The target is DNA polymerase III subunit chi from Alphaproteobacteria.

Target sequence: MNEVSFYHLQSEPLARALPRLLEKVTERGFRVLVRGQTEEQLEQLDDALWSYRADSFLPHAVAGEGVDPAAQPVLLTRETEGNANGAAVLVLIEHAPAADLAAFDRCLYLFDGEDEASLTAARTRWRELKDSDIPVSYYQQTEAGWKKMA

Starting minibinder sequence: MSEEQKAILEKLKKAVESSPGVQVQTAKAYERNGRATFDAFLIATEEQAKKLMAEFEKLKGKVDVRFKWMIGDKTLDVQLREKAQ

All structures and binding outcomes described here are computed predictions, not measurements.

Step 1 makes F67→A + M70→K in the binder's third strand. F67 only grazes target W50, while M70 rests against target F57. The pair is expected to enhance affinity and becomes the current lead. A67 still grazes the tryptophan, and K70 still packs against the phenylalanine, plausibly through the hydrocarbon part of its side chain. These nearly unchanged contacts do not explain the gain.

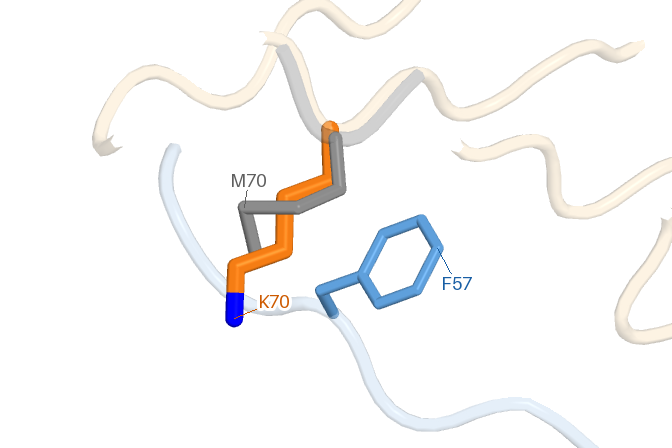
M70→K beside target F57, with the old side chain in gray, the new one in orange and the target in blue. These views use one predicted model apiece and draw its polar contacts as dashes; a bond that most other predictions lack is treated as absent in the text.

Step 2 tries Q25→N + A40→P. Binder Q25, in the first strand, lies against target F57 and P59; A40, in the second, just brushes target W50. Predicted affinity decreases sharply. The shorter N25 reaches only P59, and binder R66 loses its salt bridges to target D46 and D47. Proline lacks a backbone NH and may distort the sheet, although either mutation could be responsible.

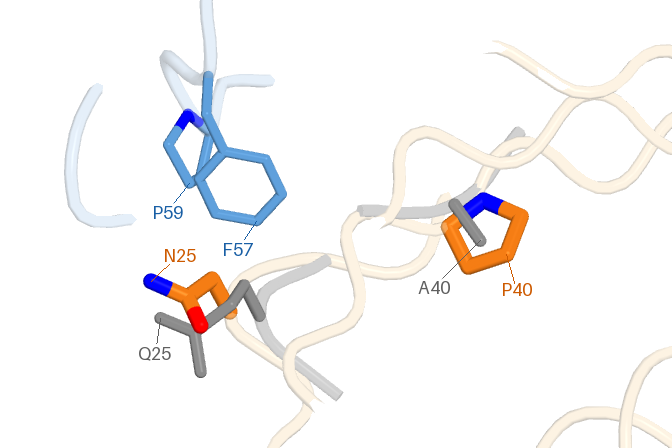
Q25→N + A40→P, shown with target F57 and P59.

Step 3 introduces A40→L + F41→S in the second strand. Binder A40 has only its marginal contact with target W50, whereas F41 nestles among target W50, F57, L58, P59 and H60. The change is predicted to be severely damaging, and no reliable bound arrangement emerges. A small, polar serine probably cannot cover the largely nonpolar patch that the phenyl ring occupies, though its effect is not separated from the leucine's.

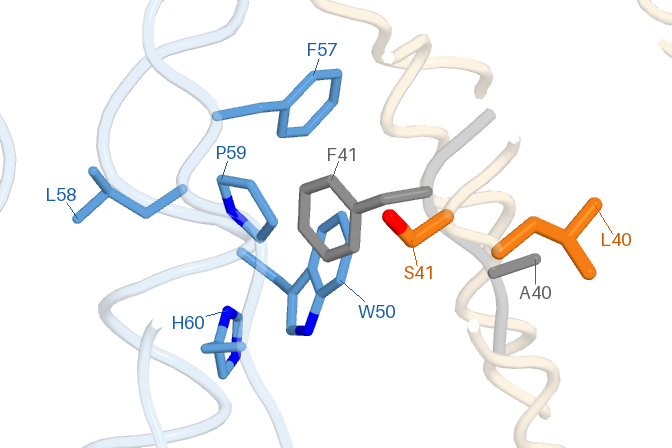
A40→L + F41→S, shown with target W50, F57, L58, P59 and H60.

Step 4 is a single mutation, N33→H, at a binder loop residue that lightly touches target E43. It is strongly disfavored by the calculation, which can no longer place the binder with confidence. So slight an original contact does not account for so large an effect.

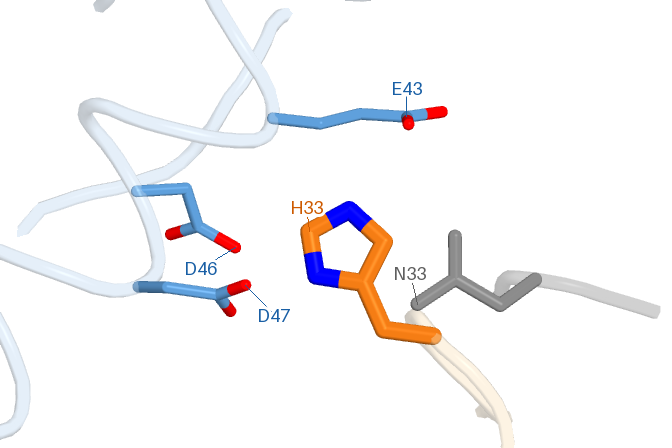
N33→H, shown with target E43, D46 and D47.

Step 5 combines F41→D + K68→M. Binder F41 covers the patch around target W50 and F57. K68, in the third strand, lies against those same rings and hydrogen bonds to the backbone of target W50 and S56, as well as to the S56 side chain. The combination is expected to reduce affinity greatly, and the binding mode becomes uncertain. Aspartate would bring a charge into nonpolar surroundings, and methionine cannot donate the lysine's hydrogen bonds, so both may contribute.

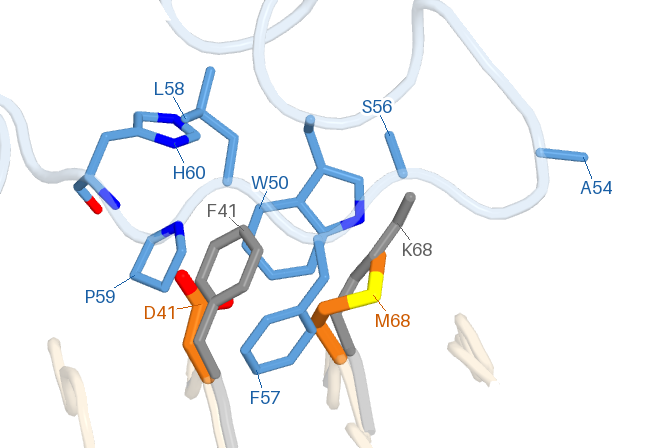
F41→D + K68→M laid onto the current lead's pose, with target W50, S56, F57, P59 and neighboring residues.

Step 6 tests I43→L + R66→W. Binder I43, in the second strand, contacts target F57. R66, in the third, forms salt bridges with D46 and D47 on a target helix and leans on W50. This pair is predicted to be very harmful, leaving no dependable model of the complex. Tryptophan cannot pair with the aspartates as arginine does, which is a likely cause, though the altered branching at position 43 may also matter.

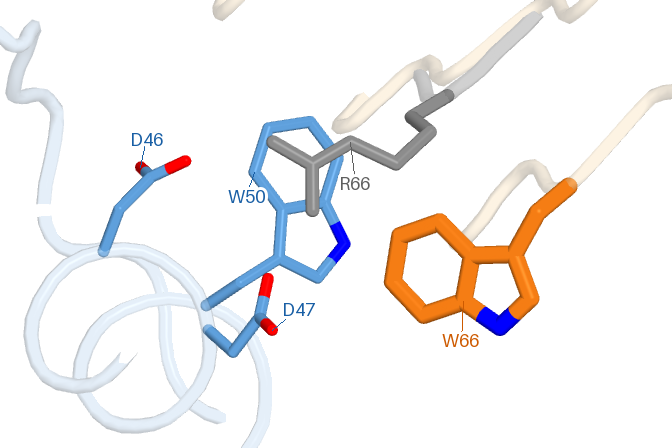
R66→W laid onto the current lead's pose, with target D46, D47 and W50.

Step 7 makes R66→M + K68→H. Both binder residues touch target W50, with R66 also engaging the aspartates and K68 the backbone at W50 and S56. There is a steep decrease in predicted affinity, and the binder finds no convincing position. Methionine offers length without charge, while histidine is shorter than lysine and mostly neutral, so the polar contacts of both positions are probably compromised.

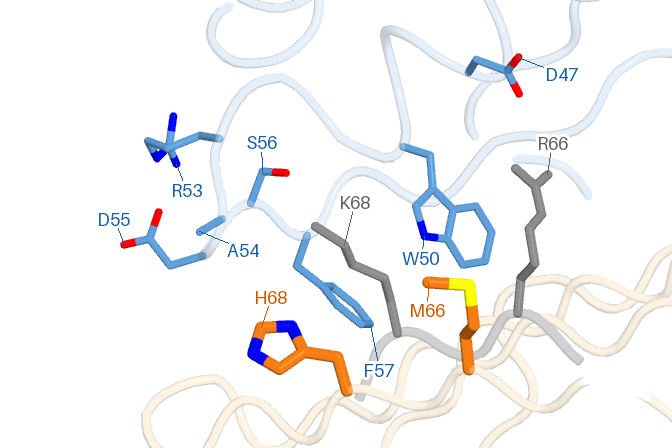
R66→M + K68→H laid onto the current lead's pose, with target D47, W50, S56, F57 and neighboring residues.

Step 8 applies W69→F to a third-strand binder residue that makes only glancing contact with target F57. The mutation is predicted to be helpful and joins the current lead. F69 is just as peripheral, but elsewhere binder K13 gains a hydrogen bond to the backbone of target G66. The smaller ring may let the binder settle differently, which would make the benefit indirect.

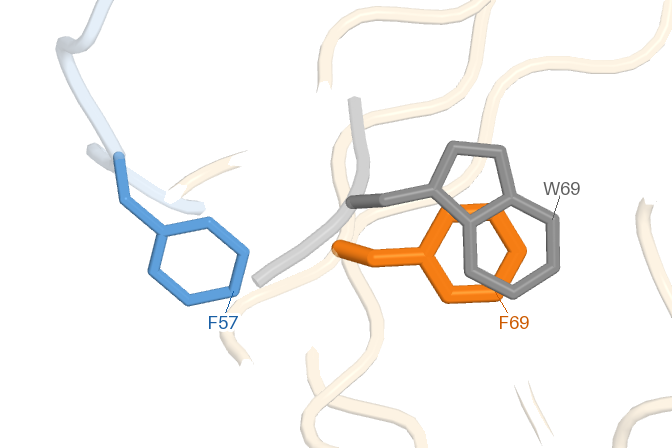
W69→F, shown with target F57.

Step 9 pairs T26→I + K68→N. In the current lead, first-strand T26 hydrogen bonds to the backbone of target H60, and K68 retains its bonds to target W50 and S56. The calculation strongly disfavors this variant. I26 packs against target P59 in place of the hydrogen bond. N68 still touches target W50 and F57 but bonds only to the S56 backbone, and the binder's links to target G66 disappear. Asparagine seems too short to reproduce the lysine's network, though the loss at position 26 may share the blame.

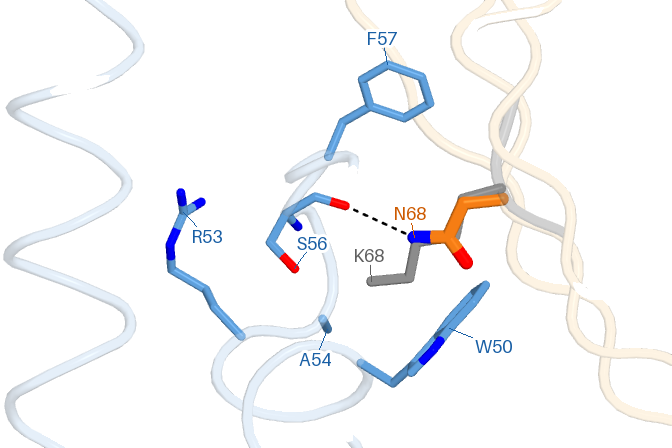
K68→N, shown with target W50, R53, A54, S56 and F57.

Step 10 examines T26→W + A67→V. Binder T26 bonds to the target H60 backbone, and A67 skims target W50. A large reduction in affinity is expected. W26 lies against target Q72 without the H60 bond, while V67 remains marginal. Hydrogen bonds to the target backbone at V62 and G66 are also lost, suggesting that the bulky indole may displace this edge of the binder.

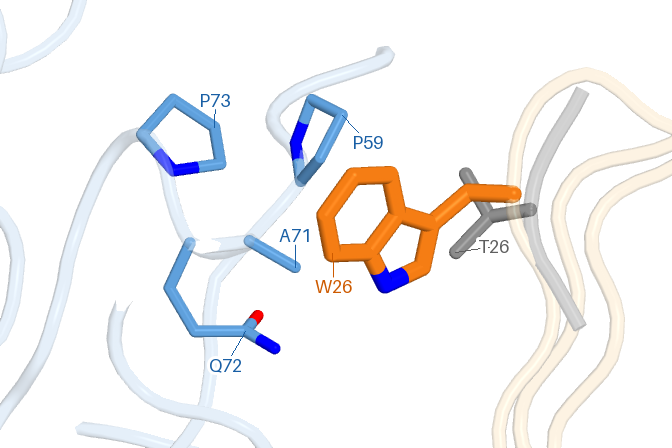
T26→W with the earlier binder laid onto the new pose, beside target P59, A71, Q72 and P73.

Step 11 introduces R66→F + K70→Q. Binder R66 spans target D46, D47 and W50, and K70 rests on target F57. The mutations are predicted to be highly damaging. Q70 preserves the F57 contact, but F66 makes no salt bridges and scarcely reaches W50. Bonds to the target backbone at V62 and G66 are lost too. Binder R32 picks up a salt bridge to target D46, which apparently cannot make up for the positive charge removed.

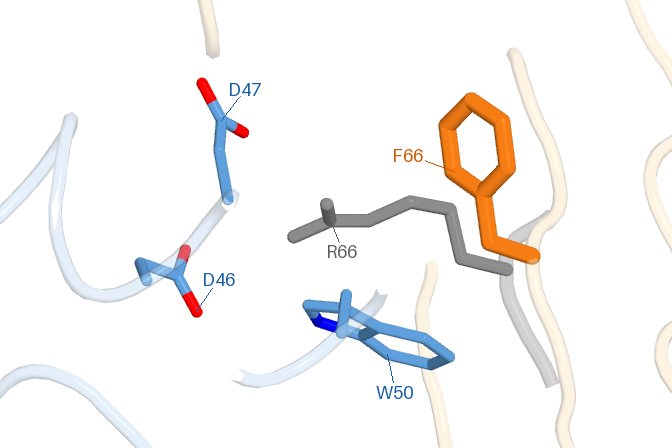
R66→F, shown with target D46, D47 and W50.

Step 12 tries Q25→F + R66→K, replacing the binder glutamine beside target F57 and P59 and the arginine paired with target D46 and D47. Predicted affinity decreases markedly. F25 keeps the old contacts, adding target P73 and a backbone hydrogen bond to target Q72. K66 still touches target W50 but bridges neither aspartate. Binder R32 gains contacts with target E43 and D46, while the bonds to target G66 vanish. Charge alone may be insufficient at position 66, where arginine offers longer reach and a broader hydrogen-bonding group, but a cost from F25 cannot be excluded.

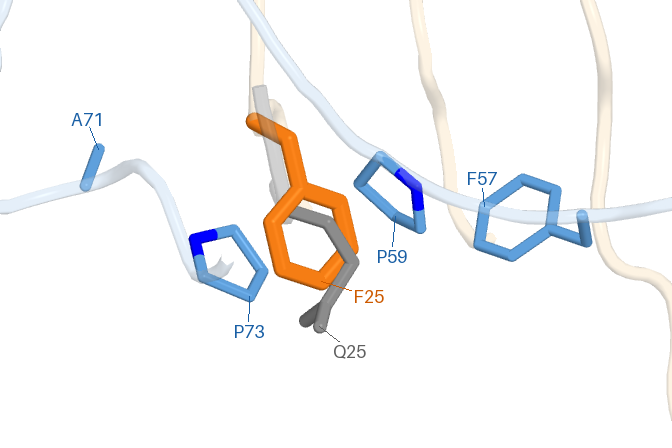
Q25→F, shown with target F57, P59, A71 and P73.

Step 13 makes K28→N + L59→Y. Binder K28, in the first strand, bonds to the backbone of target V62 and touches V67; L59, in the binder's second helix, has no consistent target contact. The pair is predicted to be advantageous and is carried into the current lead. N28 keeps the V67 contact and hydrogen bonds to target Q72, while Y59 still makes no steady contact.

Elsewhere, binder T26 meets target P73, binder R32 bridges to target D46, and binder N33 bonds to target E43. Binder D39 is no longer close to the like-charged target D46. These changes may outweigh the lost bonds to target V62 and G66, which therefore look dispensable. Neither mutation can be credited alone.

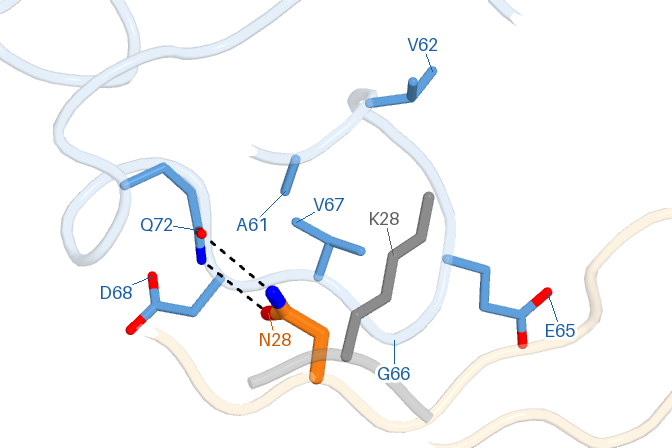
K28→N, shown with target V62, G66, V67, Q72 and neighboring residues.

Step 14 tests A40→W at the binder's second-strand position that brushes target W50. It is predicted to be tolerated, with essentially no change, and the current lead keeps alanine. W40 hardly engages the target either, while contacts from binder Q25 to target P59, N33 to target E43 and F41 to target H60 drop away. There seems to be room for bulk here, which points to F41→S as the likelier problem in step 3.

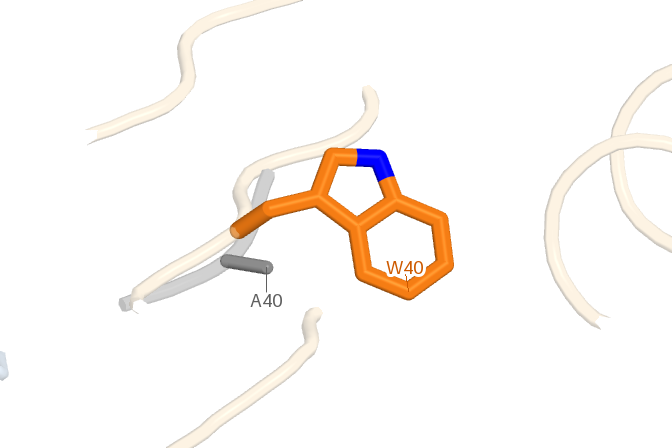
A40→W, with no target residue close enough to be drawn.

Step 15 combines N33→H + F41→V. Binder N33 now hydrogen bonds to target E43, and F41 still contacts target W50 and the loop from F57 to H60. Together the mutations are expected to reduce affinity substantially. H33 retains the E43 bond, but V41 reaches only F57 and P59, and binder K68 loses its packing against F57. Valine is probably too small for the patch. However, N33→H alone is strongly disfavored in step 4, so it may contribute here as well.

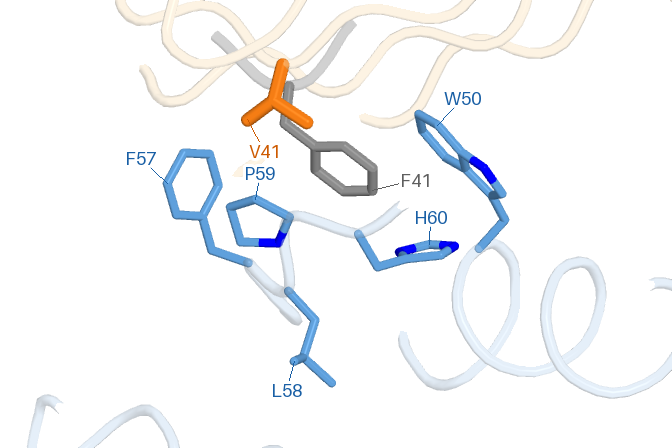
F41→V, shown with target W50, F57, L58, P59 and H60.

Step 16 introduces R32→E + R66→V. Binder R32, in the first strand, forms salt bridges with target D46 and D47, while R66 pairs with D46 and lies against target W50. The variant is predicted to be very harmful, and no trustworthy placement is found. Reversing one positive charge and removing another probably turns attraction to the acidic helix into repulsion.

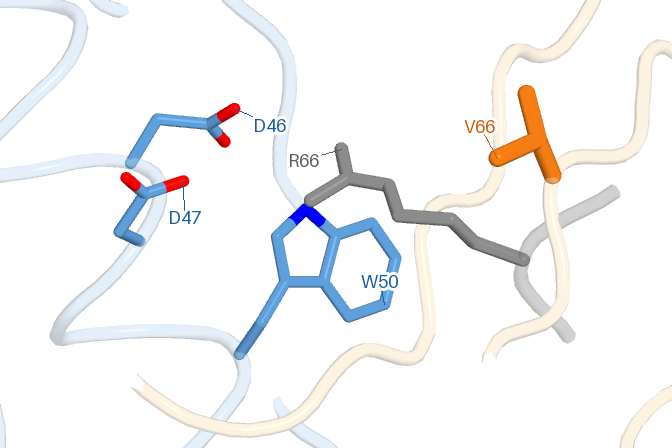
R66→V, shown with target D46, D47 and W50.

The best design overall is the lead from step 13, which carries K28→N + L59→Y + F67→A + W69→F + M70→K. The calculation favors it over the starting design by a wide margin and models its interface with confidence.

Final sequence: MSEEQKAILEKLKKAVESSPGVQVQTANAYERNGRATFDAFLIATEEQAKKLMAEFEKYKGKVDVRAKFKIGDKTLDVQLREKAQ

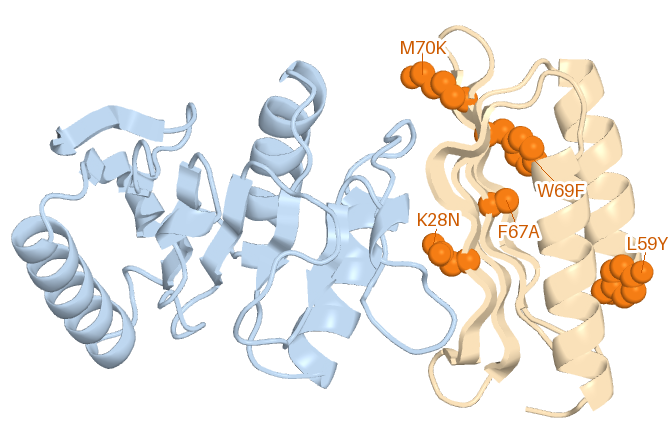
The final complex, with the target in pale blue, the binder in pale orange and side chains that differ from the start as orange spheres.

For this target, the predictions favor a binder sheet that covers W50 and the F57–H60 loop while presenting positive charge to D46 and D47. At the center, they favor phenylalanine at binder position 41 to span the nonpolar patch, and lysine at 68 to lie along the aromatic rings and hydrogen bond to the target backbone. Arginines at 32 and 66 suit the acidic helix. These preferences are inferences, since each of those positions changes only alongside another.

Around the center, binder Q25, I43 and K70 enclose target F57. Compact polar residues suit the edges, with T26 against target P59 and P73, N28 bonded to target Q72, and N33 bonded to target E43. The favored design also has Y59, A67 and F69, which make little or no direct contact, and binder position 40 can accept a large side chain.

The predictions argue against small or charged replacements for binder F41, substitutes for K68, and loss of R66, even to lysine. Variants with an acid at 32, histidine at 33, a larger hydrophobic residue at 26, or Q25→N + A40→P are also strongly disfavored. Extra contacts at the rim are not predicted to compensate for weakening the central packing and charge pairing.